Nanobody mutations against a clostridial DUF5348 domain

The starting design was a 119-residue nanobody (VHH), modelled with all three CDR loops against a DUF5348 domain-containing protein from Clostridia. The effects reported here, like the structures behind them, were computed rather than measured, and real binding may differ.

Target sequence: MEYKEGRLGYNRKNDRYGLLVTDLWEIDGFSCGNRLQVEINGEWVDTHMEMDWSTGKGIWYLTGTDLKGSALENKRVRVLRDR

Starting nanobody: QVQLVESGGGLVQAGGSLRLSCAASGSLGDIIAMGWYRQAPGKQRELVAAIASGGDTGYADSVKGRFTISRDNAKNTVYLQMNSLKPGDTAVYYCNLIDEDEYGEYNYWGQGTQVTVSS

Folding the sequences together gives this model.
């Protein structure tokens, strides 16, 4: 299993958080239900990108974490890639 | 200043369909979300469906699989296709738009359109 590792960044072109690798968009935006891992306190945590509608607008967050909205910016993440 | 104009409501028999439309006009900033809320007599207003600027959608559990929200970005118009309608869907449906500019976030509401589902 191979991972693509980088950082989350907000992509203004599609209003999603995507995967930046060396300042280039490897993934231009995660959709709801997309699986990834996020580094928290030195450990990789399995999570999903999701959208929270409780405030009447869509706010991106990572399930099972405290990371929501602008707190996602620049977080270390990785995705499992086949080939 | 933004105006939301709703259309498509009415009376329909249970099992029927309706399509709601909401067109936004005026001095729009960057649209964050558009959506539909509903309020039945004696109940609180609830989110029915919403679509984010990037295209992701959210639905109330009670309407999943029956309602579909879509947006025409060129016309700043949001649609709600309501299929398999039930008497419990009877409510006033309100269009909602949230935008932002350099000064902040703004929340806009339509005046509402009545949907009545007869048994």
């Amino acid at each position: 299993m191979e991972y693509k590792e980088g950082r989350l960044g907000y992509n203004r072109k599609n209003d999603r958080y995507g995967l930046l690798v060396t300042d280039l968009w490897e993934i231009d935006g995660f959709s709801c239900g997309n699986r990834l891992q996020v580094e928290i306190n030195g450990e990789w945590v399995d999570t999903h990108m999701e959208m929270d509608w409780s405030t009447g607008k869509g706010i991106w967050y990572l399930t099972g974490t405290d990371l929501k909205g602008s707190a996602l910016e620049n977080k270390r993440v990785r995705v499992l890639r086949d080939r | 200043q933004v105006q939301l104009v709703e259309s498509g409501g009415g009376l329909v028999q249970a099992g029927g369909s309706l399509r709601l439309s909401c067109a936004a006009s005026g001095s729009l900033g960057d649209i964050i979300a558009m959506g539909w809320y509903r309020q039945a007599p004696g109940k609180q207003r609830e989110l029915v469906a919403a679509i984010a600027s990037g295209g992701d959608t959210g639905y109330a559990d009670s309407v999943k699989g029956r309602f579909t929200i879509s947006r025409d970005n060129a016309k700043n118009t949001v649609y709600l296709q309501m299929n398999s309608l039930k008497p419990g869907d009877t409510a006033v449906y309100y269009c909602n738009l949230i935008d932002e500019d350099e000064y902040g976030e703004y929340n806009y509401w339509g005046q509402g359109t009545q949907v009545t589902v007869s048994s």

Residues are numbered sequentially along each chain, without an antibody numbering scheme. In CDR2, Ala50 and Ala52 lay against the target's Trp53, and Ala52 also met its Met51. Ser53 hydrogen-bonded to target Asp15, Gly54 made a backbone hydrogen bond to target Arg16, and Asp56 formed a salt bridge with that arginine while resting on target Cys32, Met51 and Trp60. Ile32 and Ala33 of CDR1 and Ile98 and Glu105 of CDR3 surrounded the target's Lys57, with Glu105 pairing with its charge.

The first step combined G54K and G58L in CDR2. Gly54 held the backbone bond to target Arg16, and Gly58 grazed target Trp53. Introducing the pair gave a large decline in predicted binding, and no reliable pose emerged. A lysine near Arg16 may have been repelled, but the two mutations could not be judged separately.

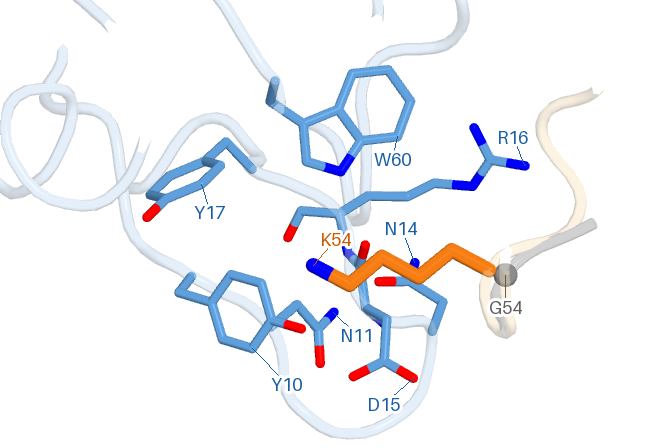
G54K laid onto the earlier design's pose near target Asp15, Arg16 and Trp60, with the old side chain gray, the new one orange and target residues blue. Here and below, any dashes link polar atoms that lie close in one sampled model; the text goes by what most predictions agree on, which may be fewer bonds.

T57I and G58Y came next, at two CDR2 positions that only brushed target Trp53. This binder was predicted to bind more weakly than the best design so far. Its placement was too uncertain to read contacts from, leaving the responsible mutation unclear.

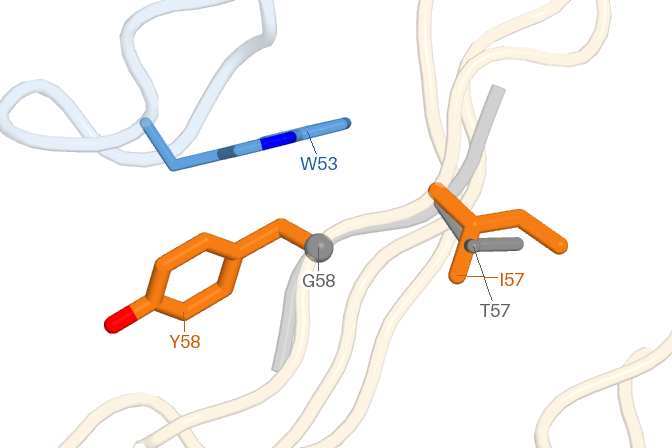
T57I and G58Y laid onto the earlier design's pose beside target Trp53.

A33T changed a CDR1 alanine that lay against target Trp53 and Lys57. Next to the best design so far, this variant bound far better in the model, and it was carried forward. Thr33 itself made only light contact with target Trp53, Gly56 and Lys57, but its surroundings shifted. The binder's Asp30 gained a salt bridge to target Arg12, Thr57 a backbone hydrogen bond to Trp53, and Glu100 a contact with Lys57. Ile32 left Lys57, Ala52 left Met51, and Ser53 lost its hydrogen bond to Asp15. The slightly larger side chain probably helped by reseating the loops.

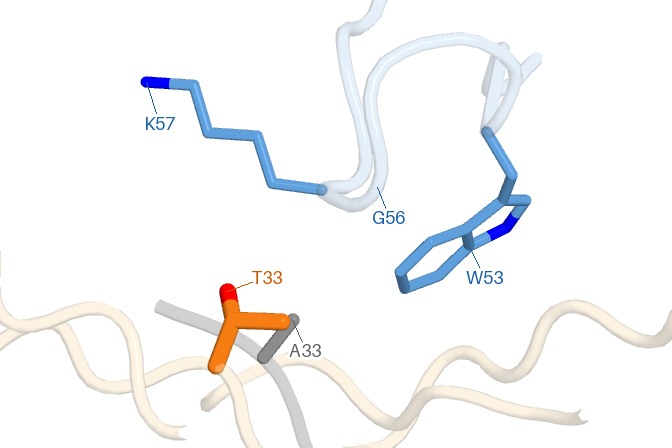
A33T with target Trp53, Gly56 and Lys57.

Y106D replaced a CDR3 tyrosine that had no lasting contact with the target. It brought no real shift in predicted binding and was not kept. The aspartate made no steady contact either, which likely explained the indifference.

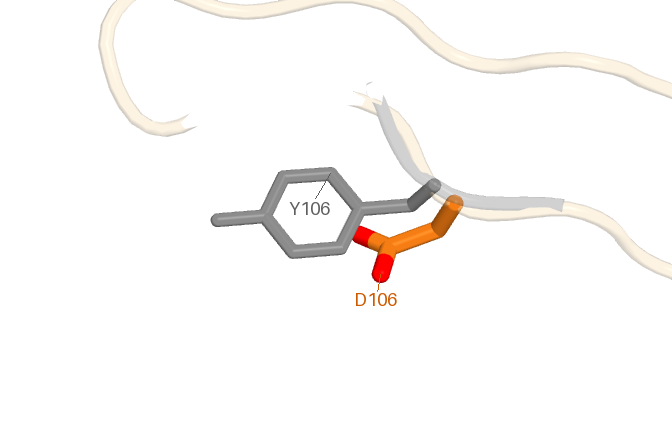
Y106D, with no target residue close enough to be drawn.

A52G removed the CDR2 methyl group that rested on target Trp53. This binder was expected to bind about as strongly as the best design so far, so alanine stayed. Glycine kept only a faint contact with the ring, suggesting that the methyl contributed little.

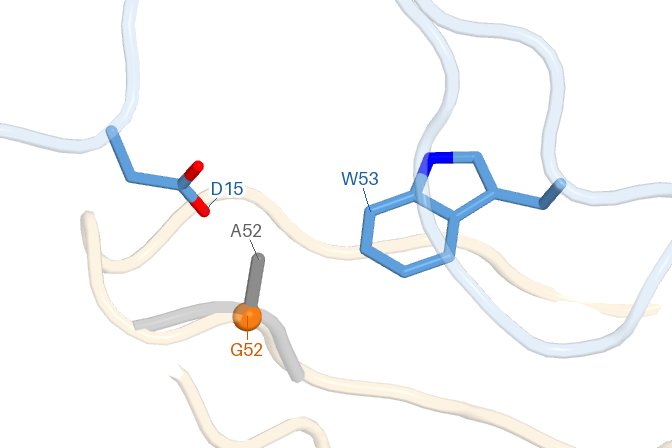
A52G with target Asp15 and Trp53.

I51S swapped a CDR2 isoleucine at the fringe of target Trp53 for a small polar residue. The variant and the best design so far bound about equally well in the prediction, and it was set aside. Serine skimmed Trp53 just as lightly, so the interface apparently depended little on this side chain.

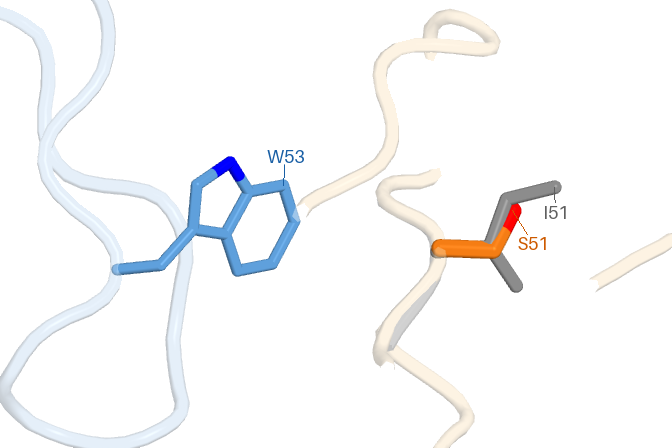
I51S beside target Trp53.

G58L was then made alone, at the glycine that grazed target Trp53. The result was a steep drop in predicted binding. Leucine did lie against the tryptophan, but the binder's Thr57 lost its backbone bond to Trp53 and Glu100 no longer packed against Lys57. Ile32, Ala52 and Ser53 regained the contacts they had lost with A33T. Leucine's branched shape may have fitted the ring poorly and nudged the binder back toward its starting arrangement.

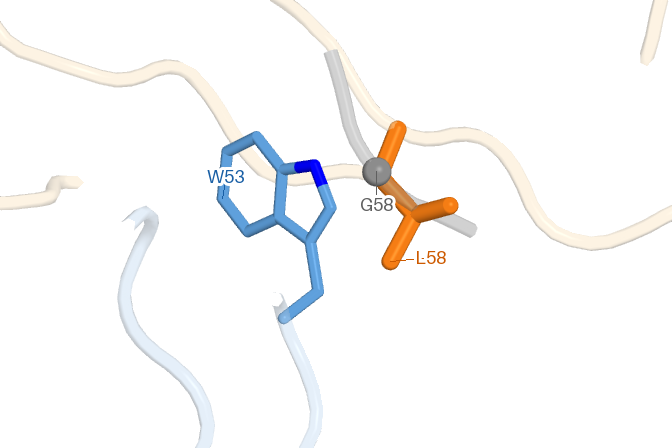
G58L beside target Trp53.

A52D put a carboxylate in place of the alanine on target Trp53. This binder was computed to bind much more weakly than the best design so far. Asp52 still met the ring but sat close to the target's Asp15. The binder's Asp30 lost its salt bridge to Arg12, although Glu105 gained packing against Lys57. Repulsion between the neighbouring negative charges was the likely cause.

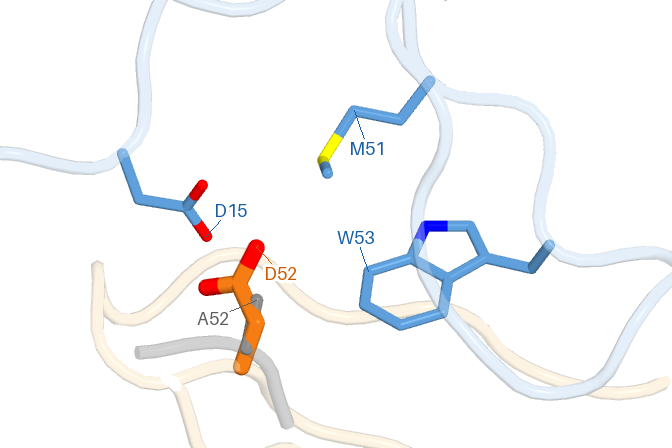
A52D with target Asp15, Met51 and Trp53.

The next step paired S53R in CDR2 with E105S in CDR3. Ser53 rested on target Asp15, and Glu105 formed a salt bridge with target Lys57. Against the best design so far, the variant's modelled binding was far worse, and it had no dependable pose. Arginine may have been too bulky despite its charge complementing Asp15, or removing the glutamate may have cost a useful charge pair.

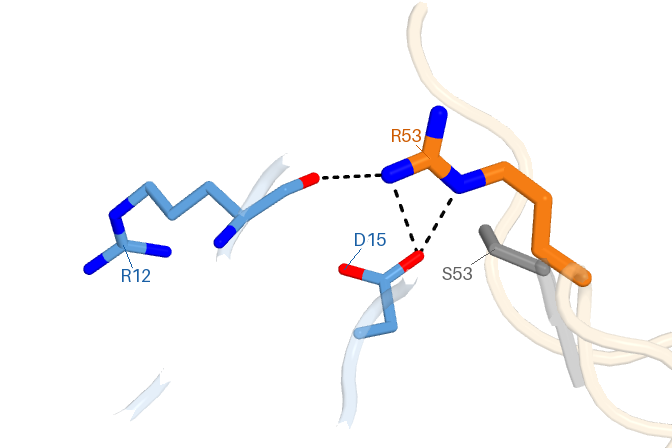
S53R with target Arg12 and Asp15.

G58Y was tried by itself, again replacing the glycine at the edge of target Trp53. It produced an improvement in predicted binding and joined A33T in the best design so far. Tyr58 packed against the tryptophan, and a flat ring plausibly suited that surface better than leucine had. The binder's Thr57 lost its backbone bond here too, so that bond was evidently dispensable. The earlier decline with G58Y could have reflected the accompanying T57I or the absence of Thr33.

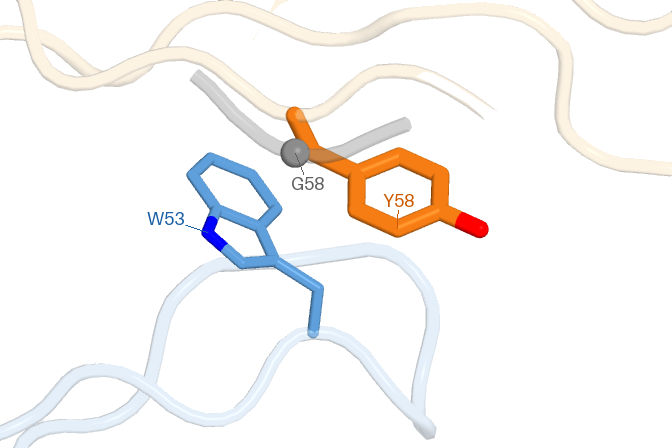
G58Y beside target Trp53.

Y58M exchanged that ring on target Trp53 for a flexible, unbranched side chain. This binder was predicted to bind about as strongly as the best design so far, and tyrosine was retained. Methionine also lay against Trp53. An aromatic ring thus seemed unnecessary, provided the side chain could spread along the tryptophan.

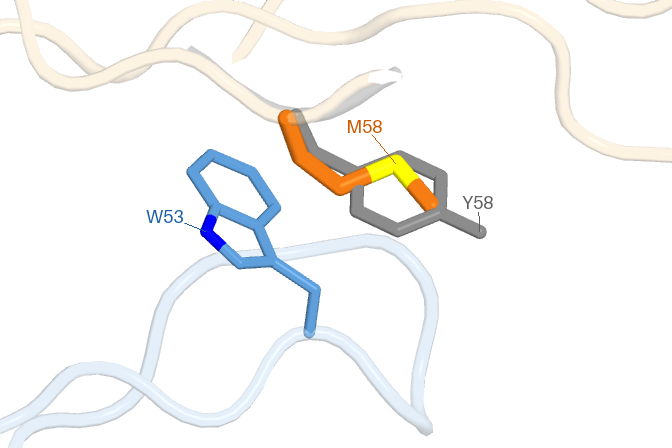
Y58M beside target Trp53.

M34F in CDR1 was combined with Y106D in CDR3, and neither original residue touched the target consistently. Next to the best design so far, the variant bound better in the model, and both mutations were kept. The new residues made no steady target contact either, so contacts did not explain the gain. Y106D alone had been neutral in an earlier background, which hinted at Phe34, perhaps supporting CDR1 from within, but M34F was never tested alone.

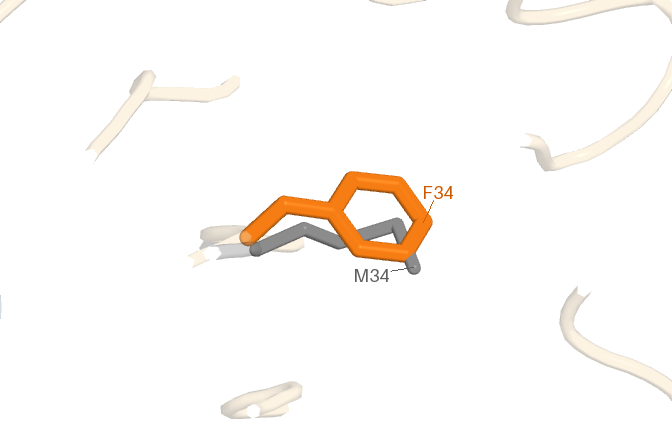
M34F, with no target residue close enough to be drawn.

E105D shortened the CDR3 acid paired with target Lys57. Predicted binding showed essentially no shift, and glutamate stayed. Aspartate preserved the salt bridge, probably because the flexible lysine could reach either acid.

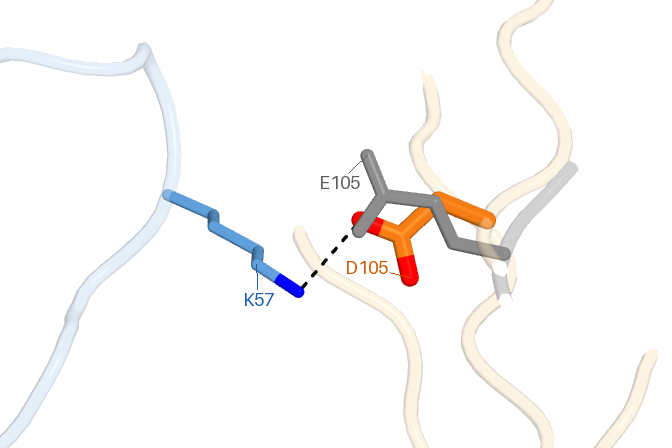
E105D with target Lys57.

G54P and I98V were made together. Gly54 supplied the backbone bond to target Arg16, and Ile98 in CDR3 pressed against target Lys57. This binder was expected to bind far more weakly than the best design so far. Pro54 touched Asp15 and Arg16 without the hydrogen bond, Val98 hardly reached Lys57, and the binder's Ala52 regained contact with Met51. Proline lacks a backbone NH and restricts loop shape, while valine is shorter than isoleucine, so either or both could have been responsible.

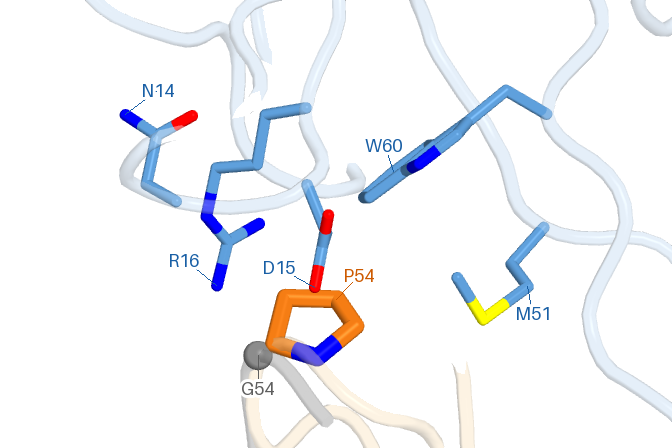
G54P with target Asn14, Asp15, Arg16, Met51 and Trp60.

S53L enlarged the CDR2 serine resting on target Asp15. Compared with the best design so far, the variant's computed binding was worse. Leucine kept the contact, but presumably a greasy side chain was a poor neighbour for a carboxylate that favors water or polar partners.

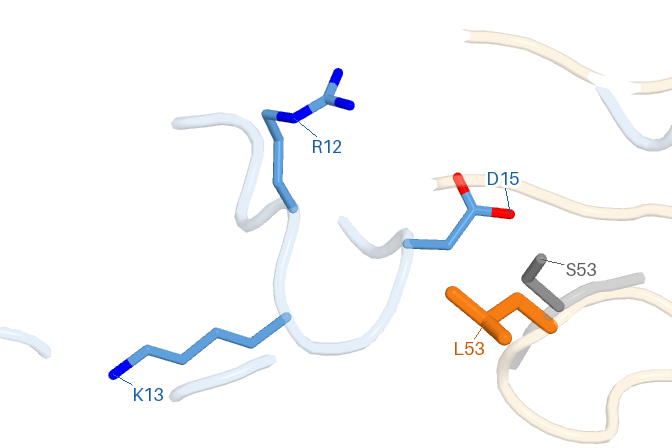
S53L with target Arg12, Lys13 and Asp15.

Y58D replaced the tyrosine on target Trp53 with a short acid, and predicted binding declined. Asp58 still touched the tryptophan, but it likely covered less of the ring and put a charge against a nonpolar surface.

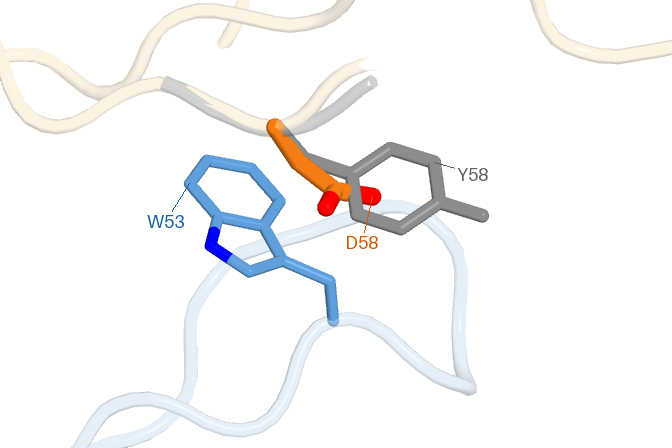
Y58D beside target Trp53.

The best design overall carried A33T, M34F, G58Y and Y106D. It had a confidently modelled interface and was predicted to bind far better than the start.

Final nanobody: QVQLVESGGGLVQAGGSLRLSCAASGSLGDIITFGWYRQAPGKQRELVAAIASGGDTYYADSVKGRFTISRDNAKNTVYLQMNSLKPGDTAVYYCNLIDEDEYGEDNYWGQGTQVTVSS

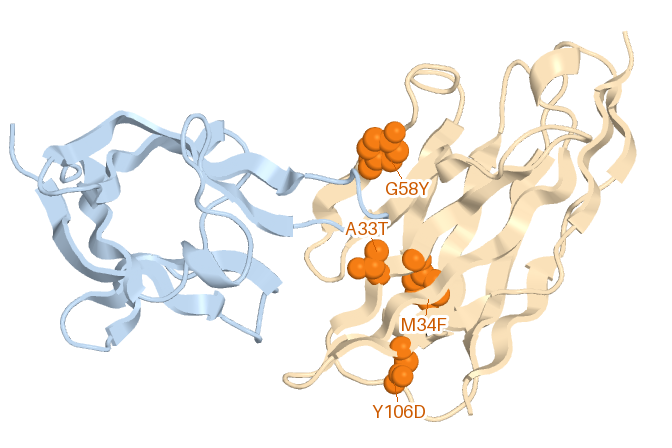
The whole final complex, with the target pale blue, the binder pale orange and the side chains that differ from the start as orange spheres.

The predictions favored a binder that covered target Trp53 and surrounded target Lys57. On the tryptophan, they favored Ala50, a small uncharged residue at binder position 52, and tyrosine or methionine at 58, where leucine and aspartate fared worse. Around the lysine, they favored threonine over alanine at 33, alongside Ile98 and salt bridges from Glu100 and either acid at 105. Phe34 and Asp106 helped as a pair without steady target contact.

At the target's Asp15 and Arg16, the favored design placed Ile31 and the small polar Ser53 against the aspartate. Gly54 and Asp56 held the arginine, with Asp56 also lying on target Met51 and Trp60, though Asp56 was never varied. The predictions argued against an acid at 52 or leucine at 53, both close to Asp15. Arginine at 53 and lysine or proline at 54 also looked risky, although each was seen only alongside another mutation.